The target is a bacterial SET domain-containing protein.

Target sequence: MKTMDEKILELLNREMKEDLPNVEIRRSGIGQFNDGLDVFTLKKFKKGEVVIKYKLTTLSKDQLAGLPKNEKQFTHKRNGVIYYYPDPERHVNRSVSPNVYPDFKQGADIALRDIEKGEELSIQADIKEDFL

Starting minibinder sequence: MSPEEIAEIIMSIAEKMKEHGLSAEEAKEILKENGLDIEKLREKSKKNPKLYRIVSILQVYMALSR

Predicted starting complex, target first:
Amino acid sequence: MKTMDEKILELLNREMKEDLPNVEIRRSGIGQFNDGLDVFTLKKFKKGEVVIKYKLTTLSKDQLAGLPKNEKQFTHKRNGVIYYYPDPERHVNRSVSPNVYPDFKQGADIALRDIEKGEELSIQADIKEDFL
Amino acid sequence: MSPEEIAEIIMSIAEKMKEHGLSAEEAKEILKENGLDIEKLREKSKKNPKLYRIVSILQVYMALSR
Repeated sequence: MKTMDEKILELLNREMKEDLPNVEIRRSGIGQFNDGLDVFTLKKFKKGEVVIKYKLTTLSKDQLAGLPKNEKQFTHKRNGVIYYYPDPERHVNRSVSPNVYPDFKQGADIALRDIEKGEELSIQADIKEDFL
Repeated sequence: MSPEEIAEIIMSIAEKMKEHGLSAEEAKEILKENGLDIEKLREKSKKNPKLYRIVSILQVYMALSR
């Protein structure tokens, strides 16, 4: 029987299997942010390679109404369109020694250096998110 | 019903939604057959952070699938 923590990780990672097969969410080794979770690589990435392509979801009013209250904080309304900021991007922790850069114009996290398989991802601690 | 038993039901529903095309309405019916309502369950699970997280994830699945 799986533990509750194992169930949580299974559910979170199920959202990304088809779209982002080269990363997964695991227990963080370096921080307590995001409930002690972070995103890890499943393959090697070269400097400049796209590691996470954001999958910004548009919601109908009915879909928004159906979201739990604690998830509505990840929504953003702009020009009448409702956007929902998904996993796994929101689970990427912040660090003073980052290995990815969030390029909000491209909608992707870009490798700042070569990243080995199994590395924990992080973005610069003081980056201001464009979607809030 | 224990939190672990509830979580197992949720894991089964989530798998059916993702892998087998189960609709949000069908998911509601399965919960109802087990004596569960998603909104009441979410409220009652606030004292159990891990169950609360699992319930919230299912609620997102149901919302995004309509």

All structures and binding outcomes here are in silico predictions, not measurements.

The first variant carries R53I/Y61V in binder helix 4, and predicted affinity falls sharply. In the starting design, Arg53 lies against target Ile8, pairs with Asp35 and hydrogen bonds to His91, while Tyr61 hydrogen bonds to target Glu15 and the Leu11 backbone. Neither replacement can make these polar bonds, a plausible reason why the model cannot place the variant reliably.

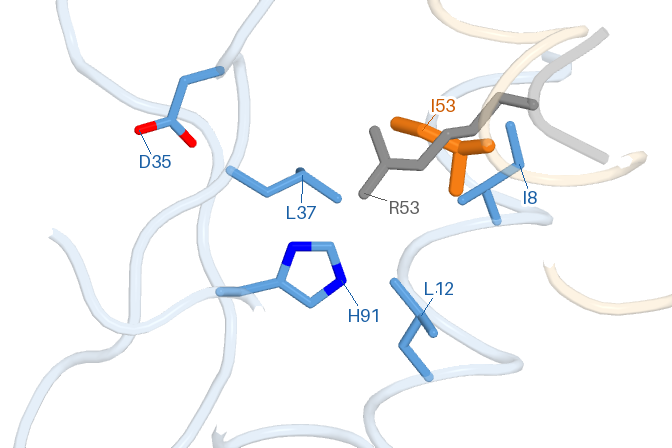
R53I near target Ile8, Asp35 and His91, with the old side chain gray, the new one orange and target residues blue. These views use one predicted model apiece and draw its polar contacts as dashes; only those that persist from model to model count as bonds in the text.

With E8Q/I54V, computed binding goes far down. The parent's Glu8, in helix 1, forms a salt bridge with target Lys7, and its Ile54, in helix 4, nestles among target Met4, Lys7, Ile8 and Leu11. The mutations remove a charge and a methyl group, but the resulting pose is too uncertain to show which matters.

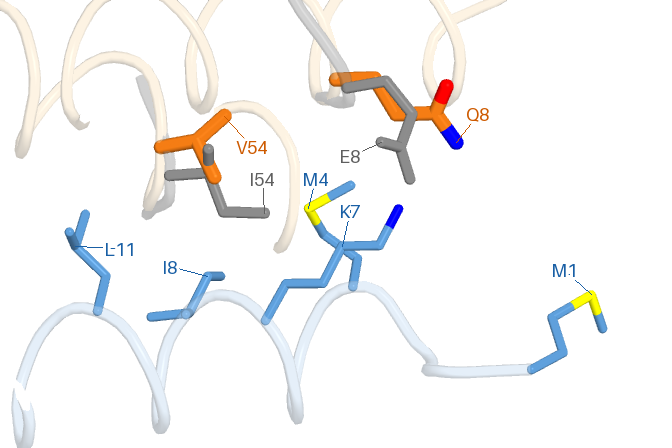
E8Q and I54V with target Met4, Lys7, Ile8 and Leu11.

A14L/S56Y is expected to hurt badly. Ala14 in binder helix 1 only grazes target Leu11 and Arg14, as Ser56 in helix 4 does target Pro68 and Asn70. No dependable complex emerges, so perhaps at least one site lacks room for a larger residue.

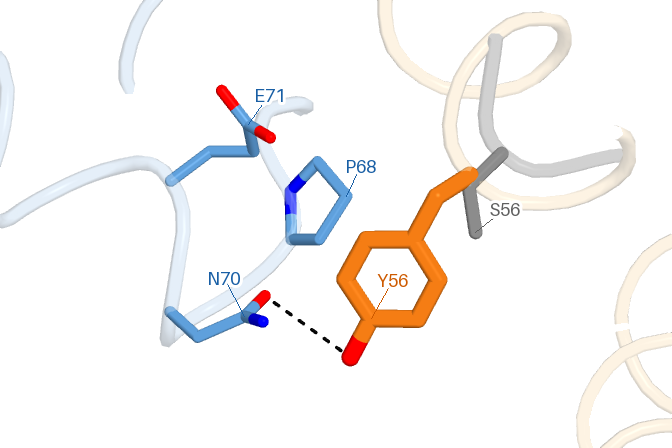
S56Y beside target Pro68, Asn70 and Glu71.

Predicted affinity rises with E8D/K44G. The shorter Asp8 keeps the salt bridge to target Lys7, although binder residues 7, 8 and 54 no longer rest against that lysine. Position 44, in helix 3, has no lasting target contact before or after. The contacts do not explain the gain, and both mutations carry forward in the new parent.

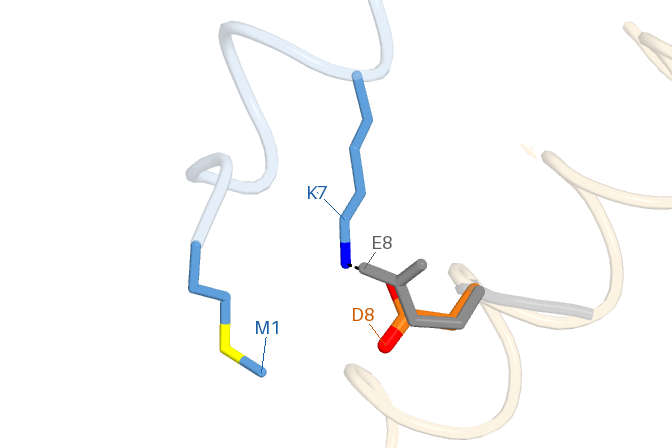
E8D with target Met1 and Lys7.

M11I/I57K is expected to reduce affinity. In binder helix 1, Met11 reaches target Lys7, Glu10 and Leu11, whereas the shorter, branched isoleucine reaches only Lys7. In helix 4, position 57 trades nonpolar contact with target Leu11 and Leu12 for salt bridges to Glu15 and Asp87. The new charge pairs may not repay the lost packing.

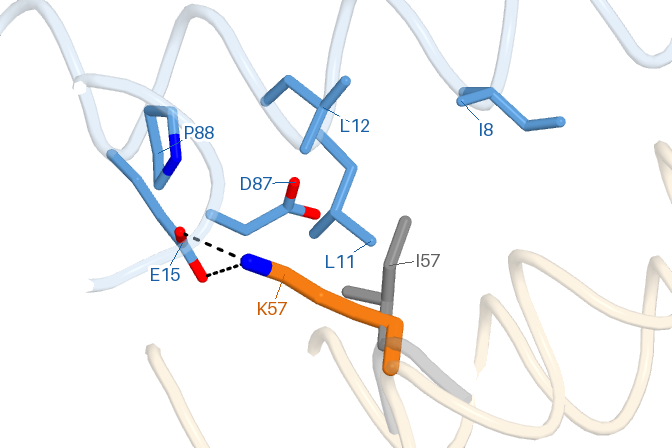
I57K among target Leu11, Leu12, Glu15 and Asp87.

Computed binding goes down steeply for R53L/S56E. Arg53 sits near the like-charged target Arg90 in this parent, but leucine removes that charge at the price of a looser contact with target Ile8. Glu56 meets target Pro68 and Glu71, putting two acids close together, and binder Tyr52 loses target Asn70. Repulsion and poorer packing could both contribute.

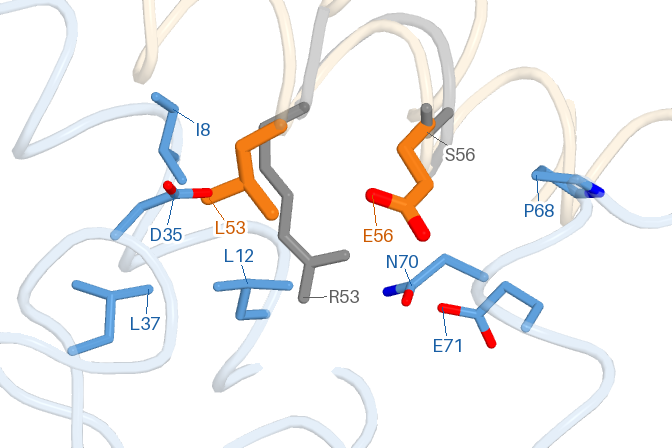
R53L and S56E with target Ile8, Asp35, Pro68 and Glu71.

The I10A/I54L variant is expected to hurt considerably. Leucine matches isoleucine in size but branches differently, and at position 54 it merely brushes target Met4, Ile8 and Leu11, suggesting that shape matters on this patch. Binder position 10, in helix 1, stays off the interface, though alanine there might weaken the binder's own core.

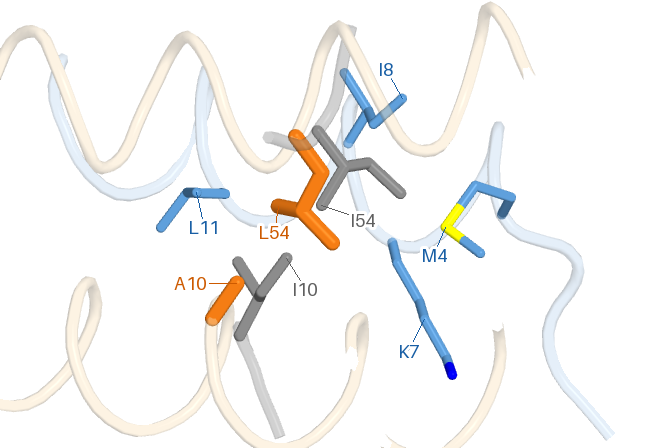
I54L and I10A, with target Met4, Ile8 and Leu11.

For M11I/K50L, predicted affinity falls. Binder Ile11 again reaches only target Lys7. In helix 4, Lys50 had touched target Met4 and Ile8 and formed a salt bridge with Asp5; leucine instead lies against Asp5, Ile8, Arg27 and Leu37. Both variants containing M11I lose the same reach, which casts suspicion on that mutation without isolating it.

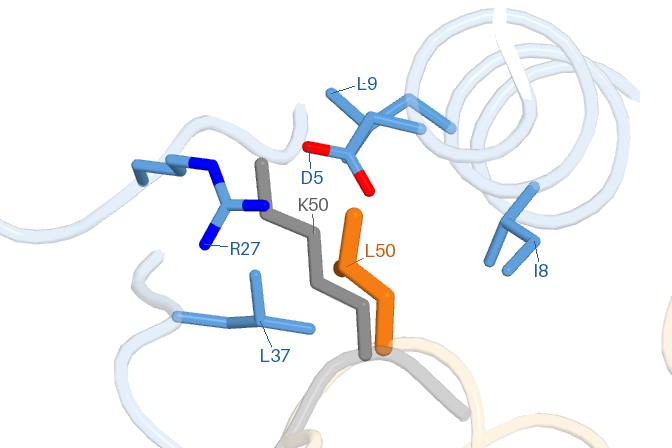
K50L near target Asp5, Ile8, Arg27 and Leu37, with the old binder laid onto the new pose.

E4D/Y52K is expected to reduce affinity greatly. Binder position 4, in helix 1, skims target Met4 and Lys7 with either acid. The clearer change is in helix 4, where the Tyr52 ring rests on target Asn70 and the flexible lysine finds no stable partner. Losing that flat surface may account for the drop.

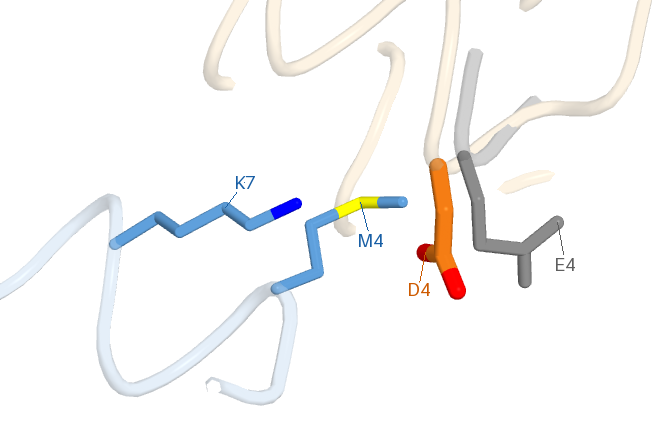
E4D beside target Met4 and Lys7.

With K50H/Q59Y, both in helix 4, computed binding goes far down. Histidine is shorter than lysine and mostly neutral, so it is a poor replacement in the salt bridge to target Asp5. Tyrosine adds bulk where Gln59 lay on target Pro68. These explanations are tentative because the model settles on no trustworthy pose.

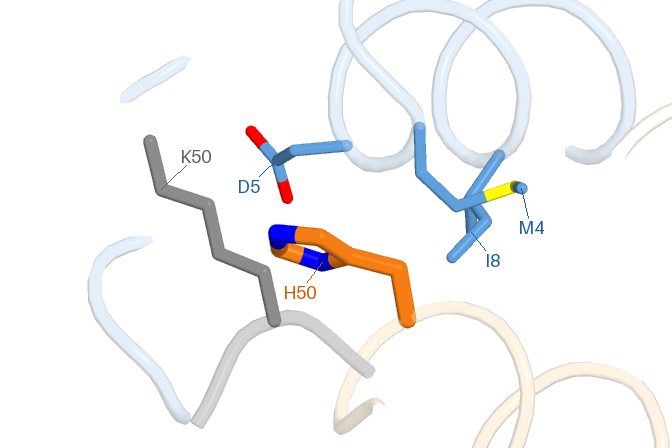
K50H with target Met4, Asp5 and Ile8.

Predicted affinity falls for I54V/I57Y. The smaller Val54 holds target Ile8 but lets go of Met4 and Leu11. Tyr57 keeps target Leu11, gives up Leu12 and hydrogen bonds to Glu15. The added bond apparently does not offset the thinner cover of the target's hydrophobic patch.

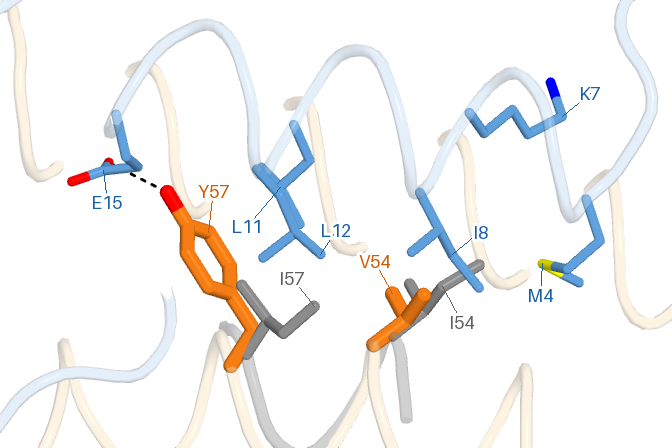
I54V and I57Y with target Ile8, Leu11, Leu12 and Glu15.

A7I/A63R is expected to hurt severely. Both binder alanines sit directly against the target, Ala7 of helix 1 on Met4 and Ala63 of helix 4 on Gly66 and Leu67. Larger side chains could force the surfaces apart, though the variant's placement is too doubtful to confirm this.

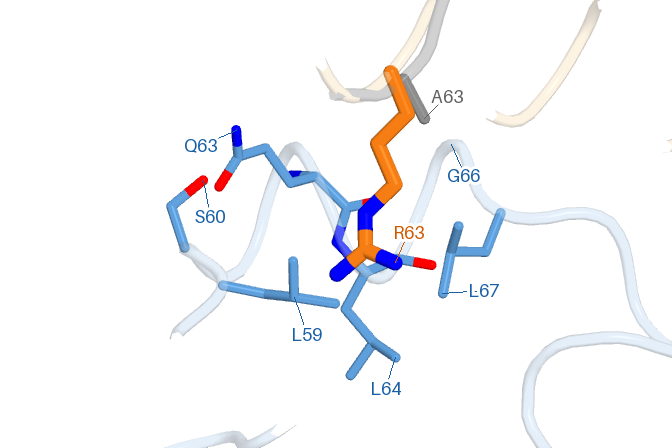
A63R near target Gln63, Gly66 and Leu67, with the variant laid onto the earlier design's pose.

R53Q/S56N is expected to reduce affinity. Gln53 keeps the contact with target Ile8, and Asn56 adds hydrogen bonds to target Asn70 and Glu71. Binder Arg42 also bonds to Asn70, but Tyr52 loses its contact there, as it did with R53L/S56E. A larger residue at 56 may displace the tyrosine, or the missing arginine may be the cost.

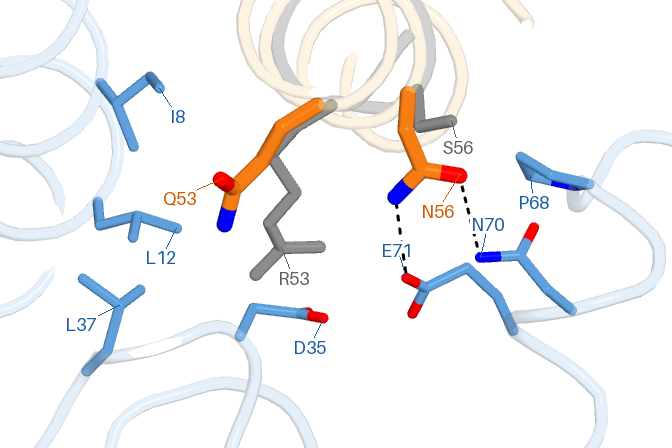
R53Q and S56N with target Ile8, Asn70 and Glu71.

Computed binding goes down with Y52T/A63I. Ile63 retains target Gly66 and Leu67 and adds packing and a backbone hydrogen bond with Gln63, so the site can hold more than alanine. Thr52, like lysine before it, fails to engage target Asn70, which again suggests that the tyrosine is useful.

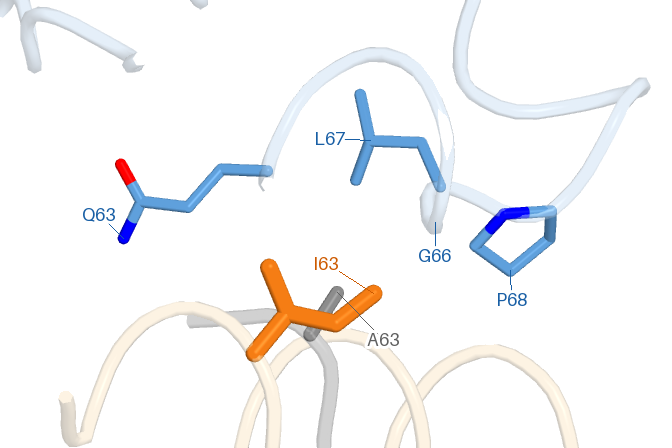
A63I against target Gln63, Gly66 and Leu67.

K50L/I57K is expected to enhance affinity. The pose shifts, and Leu50 exchanges the lysine's salt bridge for packing against target Asp5, Ile8, Leu9 and Leu37. Lys57 keeps contact with target Leu12 while its amine pairs with Glu15, Asp87 and Glu89. Binder Met11 now also reaches target Ile8, and Lys18 pairs with target Glu18. Each mutation earlier fared worse alongside M11I, suggesting either that Ile11 was the liability or that the two need each other. This variant becomes the parent.

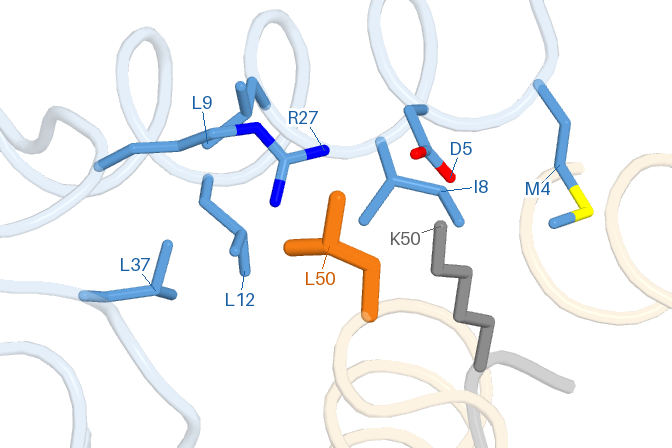
K50L among target Asp5, Ile8, Leu9 and Leu37.

With K47G/I54L, predicted affinity falls a long way. Binder position 47 is in a loop and holds no target contact either way. Leu54 touches target Ile8 just as Ile54 did, while binder Met11 loses that residue. The contacts explain little of so large a drop; a subtle misfit at 54 or a looser loop could be responsible.

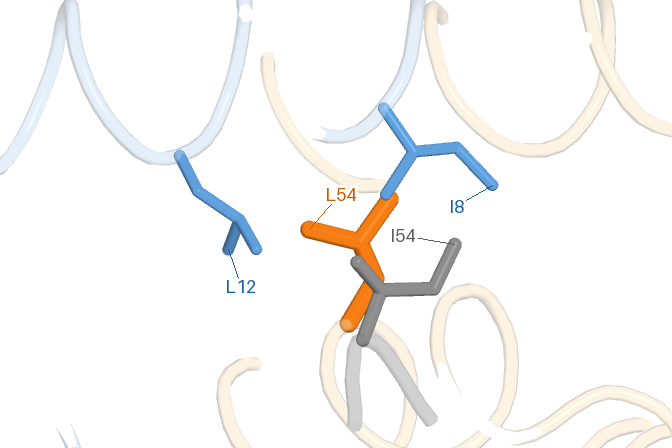
I54L beside target Ile8 and Leu12.

L50D/L51A, in helix 4, is expected to hurt greatly. Asp50 gains a salt bridge to target Arg27 and touches Met4, but abandons Ile8, Leu9 and Leu37 and brings its charge close to Asp5. Position 51 makes only glancing contact before and after. An acid probably suits this largely nonpolar site poorly, although L51A may contribute.

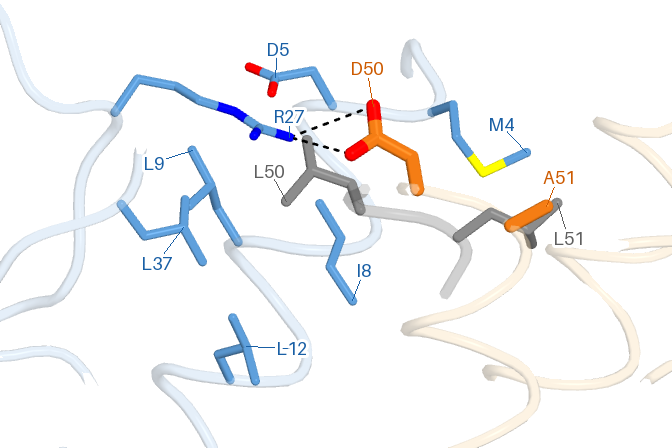
L50D and L51A with target Asp5, Ile8, Arg27 and Leu37.

The best design overall carries E8D/K44G/K50L/I57K. Its interface is modelled with confidence, and its predicted affinity is far above that of the start.

Final sequence: MSPEEIADIIMSIAEKMKEHGLSAEEAKEILKENGLDIEKLREGSKKNPLLYRIVSKLQVYMALSR

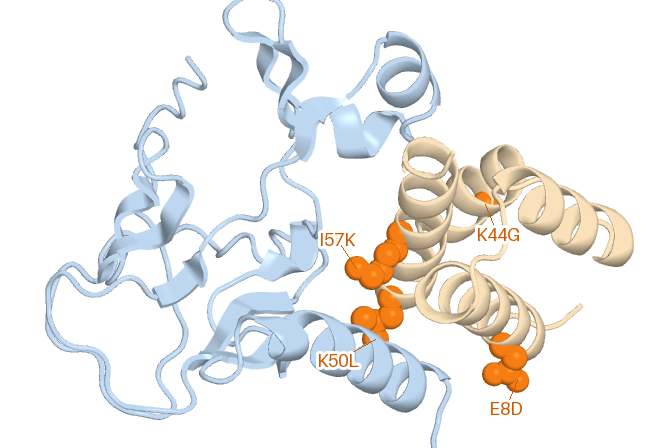
The final complex, with the target pale blue, the binder pale orange and side chains that differ from the start as orange spheres.

The predictions favor a binder that covers the target's hydrophobic patch around Ile8 and matches the charges bordering it. Binder Met11, Leu50 and Ile54 supply the cover, with a long, unbranched chain apparently preferred at 11 and isoleucine over leucine or valine at 54. Asp8 meets target Lys7. Basic residues face the target's acids: Arg53 at Asp35, Lys57 at Glu15, Asp87 and Glu89, and Lys18 at Glu15 and Glu18. Binder Tyr61 also hydrogen bonds to Glu15.

On the other side of the site, the predictions favor Tyr52 and a small Ser56 at target Asn70, supported by binder Arg42. Binder Gln59, Val60 and Ala63 lie along target Gly66 to Pro68, and Val60 also reaches Tyr84, though it was never varied. They disfavor acids at 50 or 56, replacing Arg53 or Tyr52, and shortening Met11, and they give no support to enlarging the small interface residues. Every mutation was tested in a pair, so these single-position preferences remain inferences.